Designing a minibinder against an archaeal zinc-binding protein

The target is a zinc-binding protein from Candidatus Bathyarchaeota archaeon.

Target sequence: MSEERKVAVVACGGMDKALGSVARACAFKVVEKLKPESSVLVCIPPLVIGAKPHSEWVKKYSIITIDGCSERCATKIVAKNGGKIRGRVFIPQSAQKYGLKPKTSTDIGLEGEELAEKIAHETALLVDKILRK

Starting binder sequence: SREKEMEKLFLSYKNEMRDYMRYYVKKGIEDKDEVKKQFKEAFKKEFKNQFPDASDKELEKYLKGF

All structures and binding effects here are computed, and only experiments could confirm them.

Problem: Step 1 makes E16Y/R22A in the binder's first helix. E16 rests against target P45, while R22 has no lasting contact. How does this compare with the starting design, our baseline?

Solution: It ranks about the same and is not kept. Y16 spreads across target M15, R24, F28, C43 and P45, and A22 grazes target E32. Losses elsewhere, including binder D19's salt bridge to target R24, may offset the added packing.

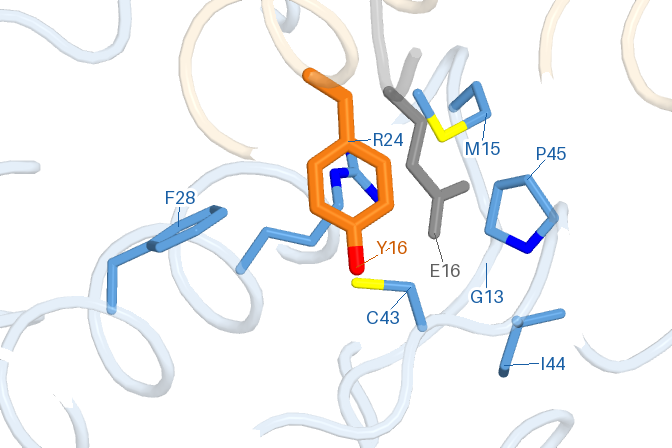
E16Y is shown with the old side chain gray, the new one orange, and target residues including M15, R24, F28 and P45 blue. The close-ups each come from a single predicted structure, whose polar contacts are dashed; only those that persist from model to model count as bonds in the text.

Problem: Step 2 tries S12H/E16M in the same helix, where S12 grazes target G13 and E16 meets target P45. What should we expect?

Solution: The pair is predicted to be beneficial and becomes the baseline. H12 hydrogen-bonds to the target backbone at G13 and touches target M15, while M16 lies against target R24 and P45. Methionine plausibly suits this partly nonpolar patch, though either mutation could be responsible. Binder D19 again loses its salt bridge.

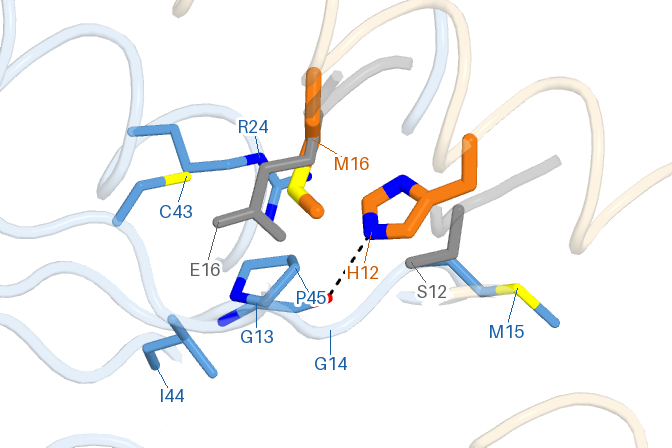
S12H and E16M appear beside target G13, M15, R24 and P45.

Problem: Step 3 is K27W/Q38W. K27, in the first helix, hydrogen-bonds to the backbone of target P36. Q38, in the second, touches target A51 and bonds to the backbone of target K52. How do tryptophans fare?

Solution: The variant ranks far lower and is dropped. No reliable binding arrangement emerges, so the cause is uncertain, but the bulky rings may not fit where slender polar side chains did.

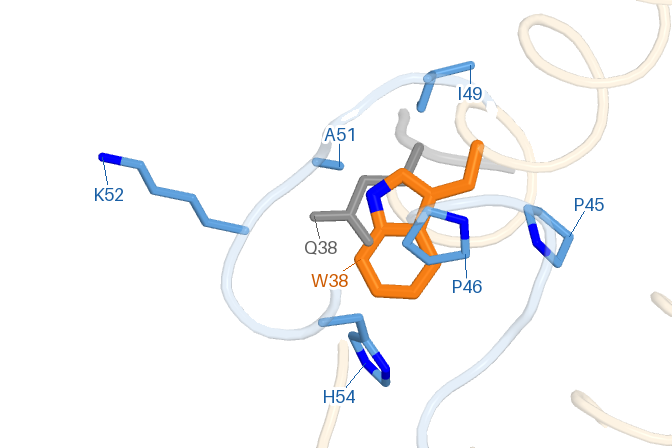
Q38W is drawn with target P46, A51, K52 and H54.

Problem: Step 4 puts D19F/K27F on the first helix. D19 leans on target F28, and K27 bonds to target P36. What do the phenylalanines do?

Solution: They are expected to hurt badly, so the baseline stands. The binder can no longer be placed with confidence. An aromatic neighbor for target F28 sounds attractive, but either new ring might crowd the interface.

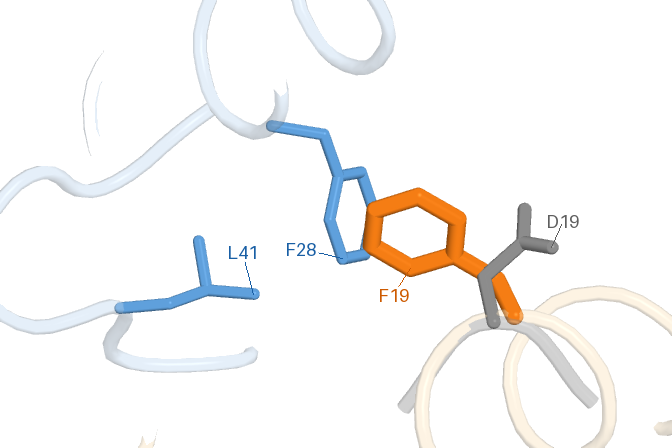
D19F, overlaid on the earlier pose, is shown with target F28 and L41.

Problem: Step 5 makes K8Y/Y23W in the first helix. K8 touches target M15 and forms a salt bridge with target D16. Y23 nestles among target F28, V31, E32 and L41, hydrogen-bonding to the L41 backbone. Where does this rank?

Solution: Far lower, and it is discarded. W23 keeps those neighbors but loses the hydrogen bond, while Y8 touches target D16 without pairing charges. Either missing polar interaction could contribute.

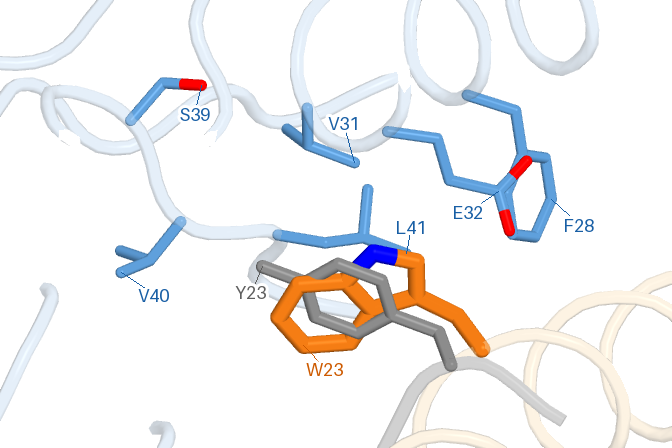
Y23W sits among target F28, V31, E32 and L41.

Problem: Step 6 tests Y24I/Q50M. Y24, in the first helix, contacts target L41, H54 and W57 and also bonds to the L41 backbone. Q50, in the second, has no stable target partner. What follows?

Solution: The pair is predicted to be strongly deleterious and is set aside. There is no dependable complex to inspect, but isoleucine lacks tyrosine's reach and hydroxyl, making Y24I the likelier cause.

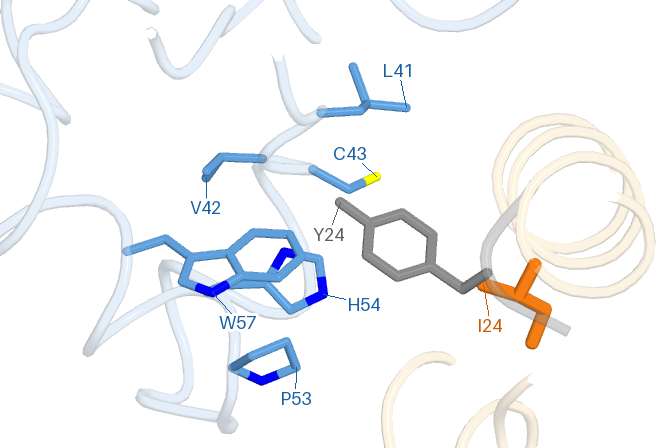
Y24I, overlaid on the earlier pose, appears with target L41, H54 and W57.

Problem: Step 7 brings E30L/K45H. E30, in the binder's loop, touches target P53, and K45, in the second helix, touches target V48. How does the prediction respond?

Solution: This design is predicted to bind better and becomes the baseline. L30 stays on target P53, H45 meets target I49, and binder Q38 gains a hydrogen bond to target H54. Leucine probably suits a proline ring better than glutamate does, although the mutations are not tested separately.

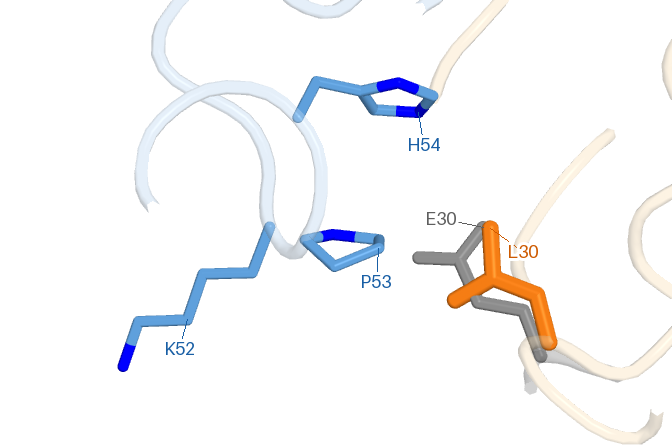
E30L is shown beside target K52, P53 and H54.

Problem: Step 8 is Y23F/E41Y. Y23 contacts target V31 and L41 and bonds to the latter's backbone, while E41, in the second helix, only brushes target I49. What is the net effect?

Solution: The variant ranks lower and is not kept. F23 lies against target V31, V40 and L41, and Y41 settles on target I49, but the backbone bond disappears. Tryptophan at 23 loses it too, suggesting that the tyrosine hydroxyl matters.

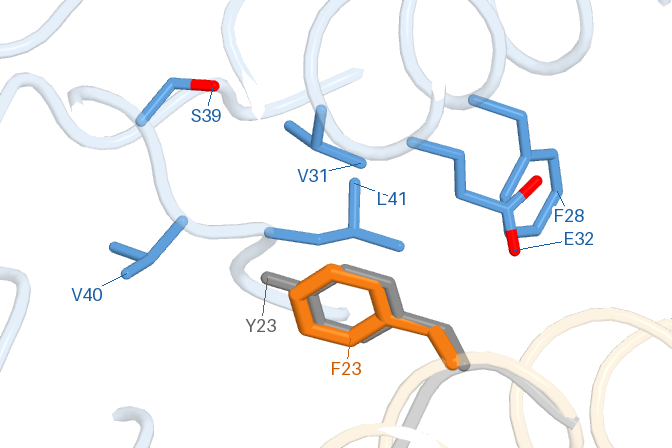
Y23F is drawn with target V31, V40 and L41.

Problem: Step 9 tries K27V/A42M. K27 bonds to target P36, and A42, in the second helix, sits against target P45 and I49. How do these nonpolar replacements fare?

Solution: They are expected to hurt greatly and are dropped. The model finds no convincing placement for the binder. Perhaps alanine occupies a gap too narrow for methionine, though K27V may share the blame.

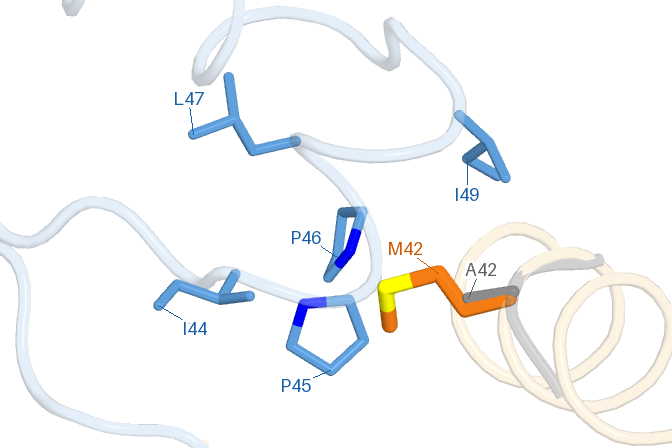
A42M, overlaid on the earlier pose, is shown with target P45, P46 and I49.

Problem: Step 10 makes L9M/H12L in the first helix. L9 skims target M15, while H12 rests on it and bonds to the backbone of target G13. What happens?

Solution: The pair is predicted to be neutral, leaving the baseline unchanged. M9 makes no lasting contact. L12 loses the bond but still touches target M15, as binder M16 now does, so packing may compensate.

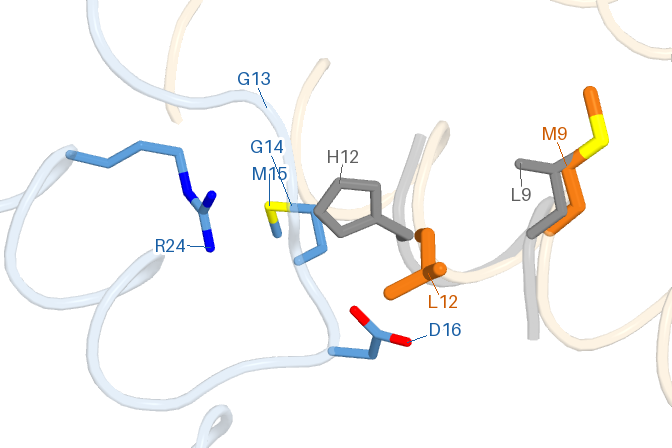
L9M and H12L appear with target G13, M15 and D16.

Problem: Step 11 tests Y13M/I29V. Y13, in the first helix, touches target P45, and I29, in the loop, spans target P53 and W57. What comes of smaller side chains?

Solution: The ranking hardly moves, and the baseline stays. M13 retains target P45, and V29 retains only target W57. Binder Y24 gains contact with target L41, while K27 loses its backbone bond. Both mutated sites seem to tolerate another hydrophobic residue.

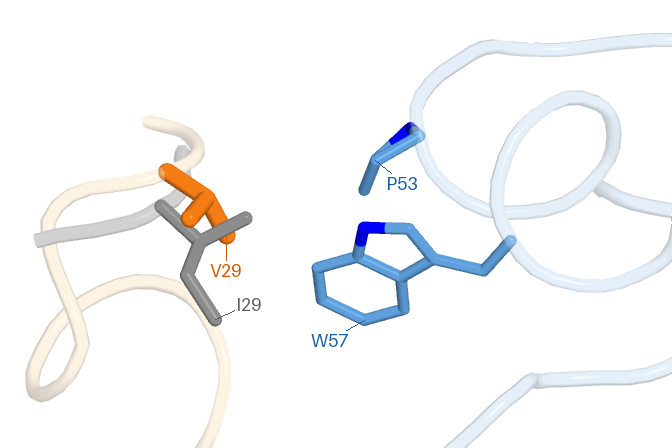
I29V is shown beside target P53 and W57.

Problem: Step 12 is Y20H/K27R, both in the first helix. Y20 covers target F28, L41 and C43, and K27 bonds to target P36. Where does this land?

Solution: It ranks about level with the baseline and is not adopted. H20 keeps the same partners, suggesting that a smaller ring can serve. R27 merely brushes target V31 and E32, so the P36 bond appears dispensable, and its loss alone is unlikely to explain the earlier setbacks involving K27.

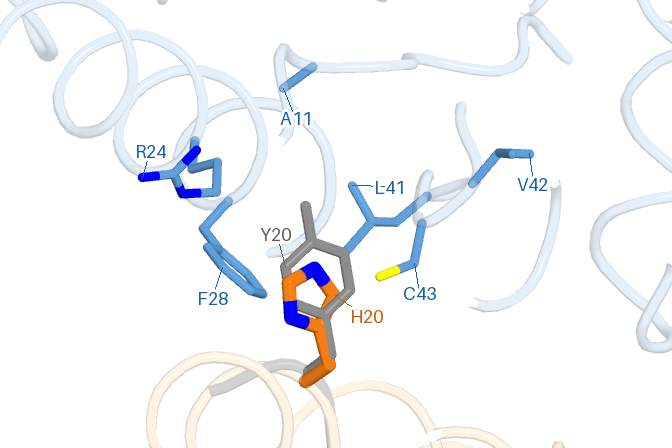
Y20H sits among target F28, L41 and C43.

Problem: Step 13 brings M16I/Y24W. Binder M16 touches target P45. Binder Y24 now lies against target C43 and H54, hydrogen-bonding to H54 and the backbones of L41 and C43. What do these swaps do?

Solution: The variant is predicted to bind far worse and is discarded. W24 still touches target C43 and H54 but makes none of those bonds, and I16 only grazes target G13 and C43. Both the missing hydroxyl and isoleucine's shorter reach may matter.

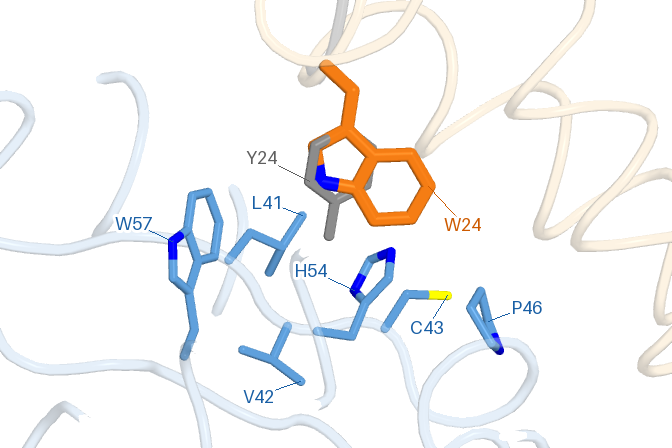
Y24W is drawn with target L41, C43 and H54.

Problem: Step 14 tries M16N/A42V, one in each helix. Both original residues touch target P45, and A42 also meets target I49. How does this compare?

Solution: It ranks far lower, so the baseline holds. N16 hydrogen-bonds to target R24, and V42 keeps alanine's partners, but binder K8 loses its salt bridge, H12 its backbone bond, and H45 its contact with target I49. Valine may wedge the second helix outward, while asparagine gives up nonpolar packing.

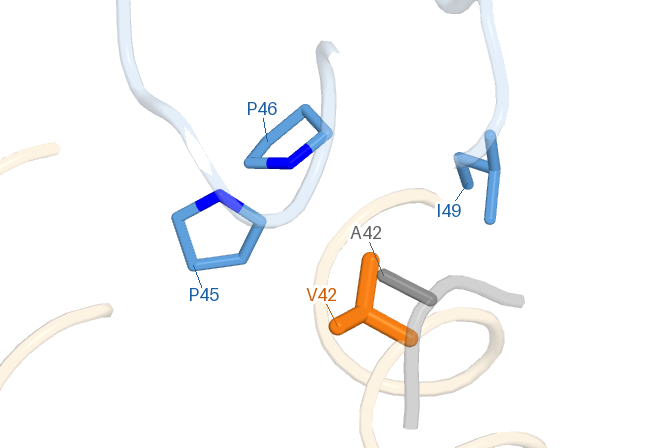
A42V appears beside target P45, P46 and I49.

Problem: Step 15 makes N15R/E41D. Binder N15, in the first helix, has no regular target contact, and E41 just reaches target I49. What should we predict?

Solution: The pair is expected to help and becomes the baseline. Binder R15 lies along target M15 and hydrogen-bonds to its backbone, while binder M16 adds contacts with target M15 and C43. These gains apparently outweigh the nearby positive charge of target R24 and polar interactions lost by binder K8, H12 and Y24. D41 still only brushes target I49, so arginine is the likelier, though unproven, contributor.

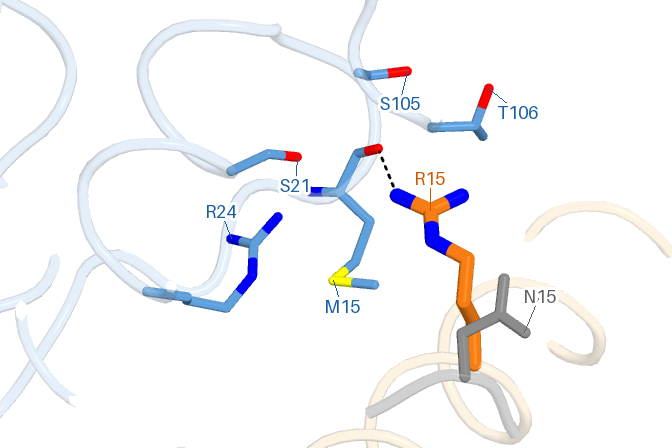
N15R is shown with target M15, S21 and R24.

Problem: Step 16 tests D19V/Y20S in the first helix. D19 touches target F28, and Y20 covers target R24, F28, L41 and C43. What is the result?

Solution: The mutations are predicted to be strongly deleterious and are not kept. No trustworthy complex emerges. Since histidine is tolerated at 20, removing the ring altogether may leave a hollow, though valine's poor fit to helices could also contribute.

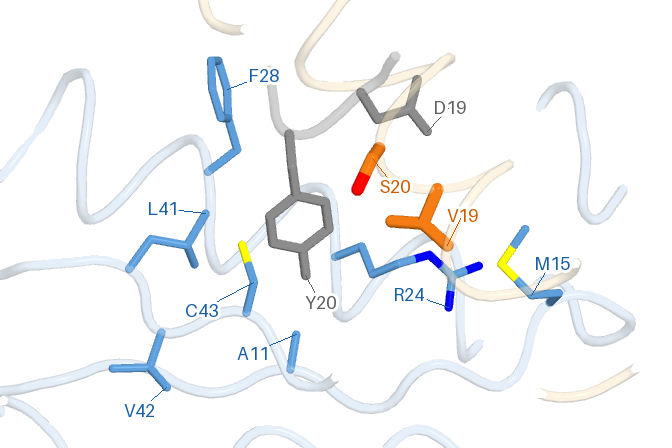
D19V and Y20S appear with target R24, F28, L41 and C43.

The best design carries S12H/N15R/E16M/E30L/E41D/K45H, from steps 2, 7 and 15. It ranks far higher than the start, and its interface is confidently predicted.

Final sequence: SREKEMEKLFLHYKRMMRDYMRYYVKKGILDKDEVKKQFKDAFKHEFKNQFPDASDKELEKYLKGF

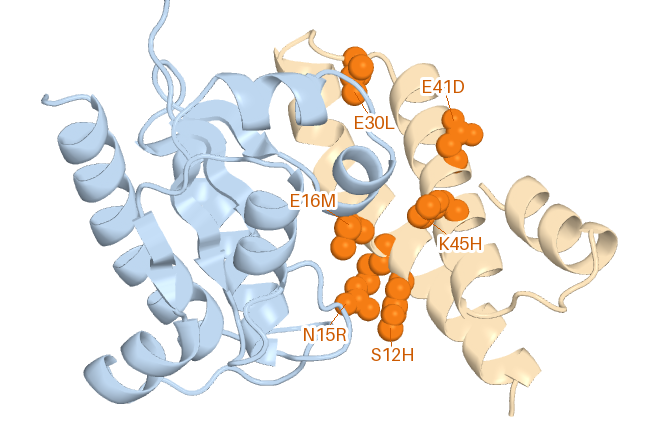
The final complex shows the target in pale blue and the binder in pale orange, with side chains that differ from the start as orange spheres.

The predictions favor a binder whose first helix combines nonpolar packing with hydrogen bonds to the target backbone. Tyrosine is preferred at binder positions 23 and 24, which both bond to target L41, with Y24 also bonding to target C43. Position 20 appears to need a ring over target F28, L41 and C43. Flexible methionine at 16 and long arginine at 15 suit the patch around target M15.

Beyond that helix, the predictions favor hydrophobic loop residues at 29 and 30 against the target's P53 and W57 patch. Binder Y13, F39 and a small A42 surround target P45, while polar Q38 bonds to target K52 and H54, and H45 covers target I49. Binder positions 9, 12, 13 and 29 appear to allow some variation.

The models argue against removing the hydroxyl at binder 23 or 24, enlarging 42, shortening methionine 16, or placing serine at 20, tryptophan at 38, or hydrophobic residues at 19 and 27. Because every step pairs its mutations, each of these single-position preferences remains an inference.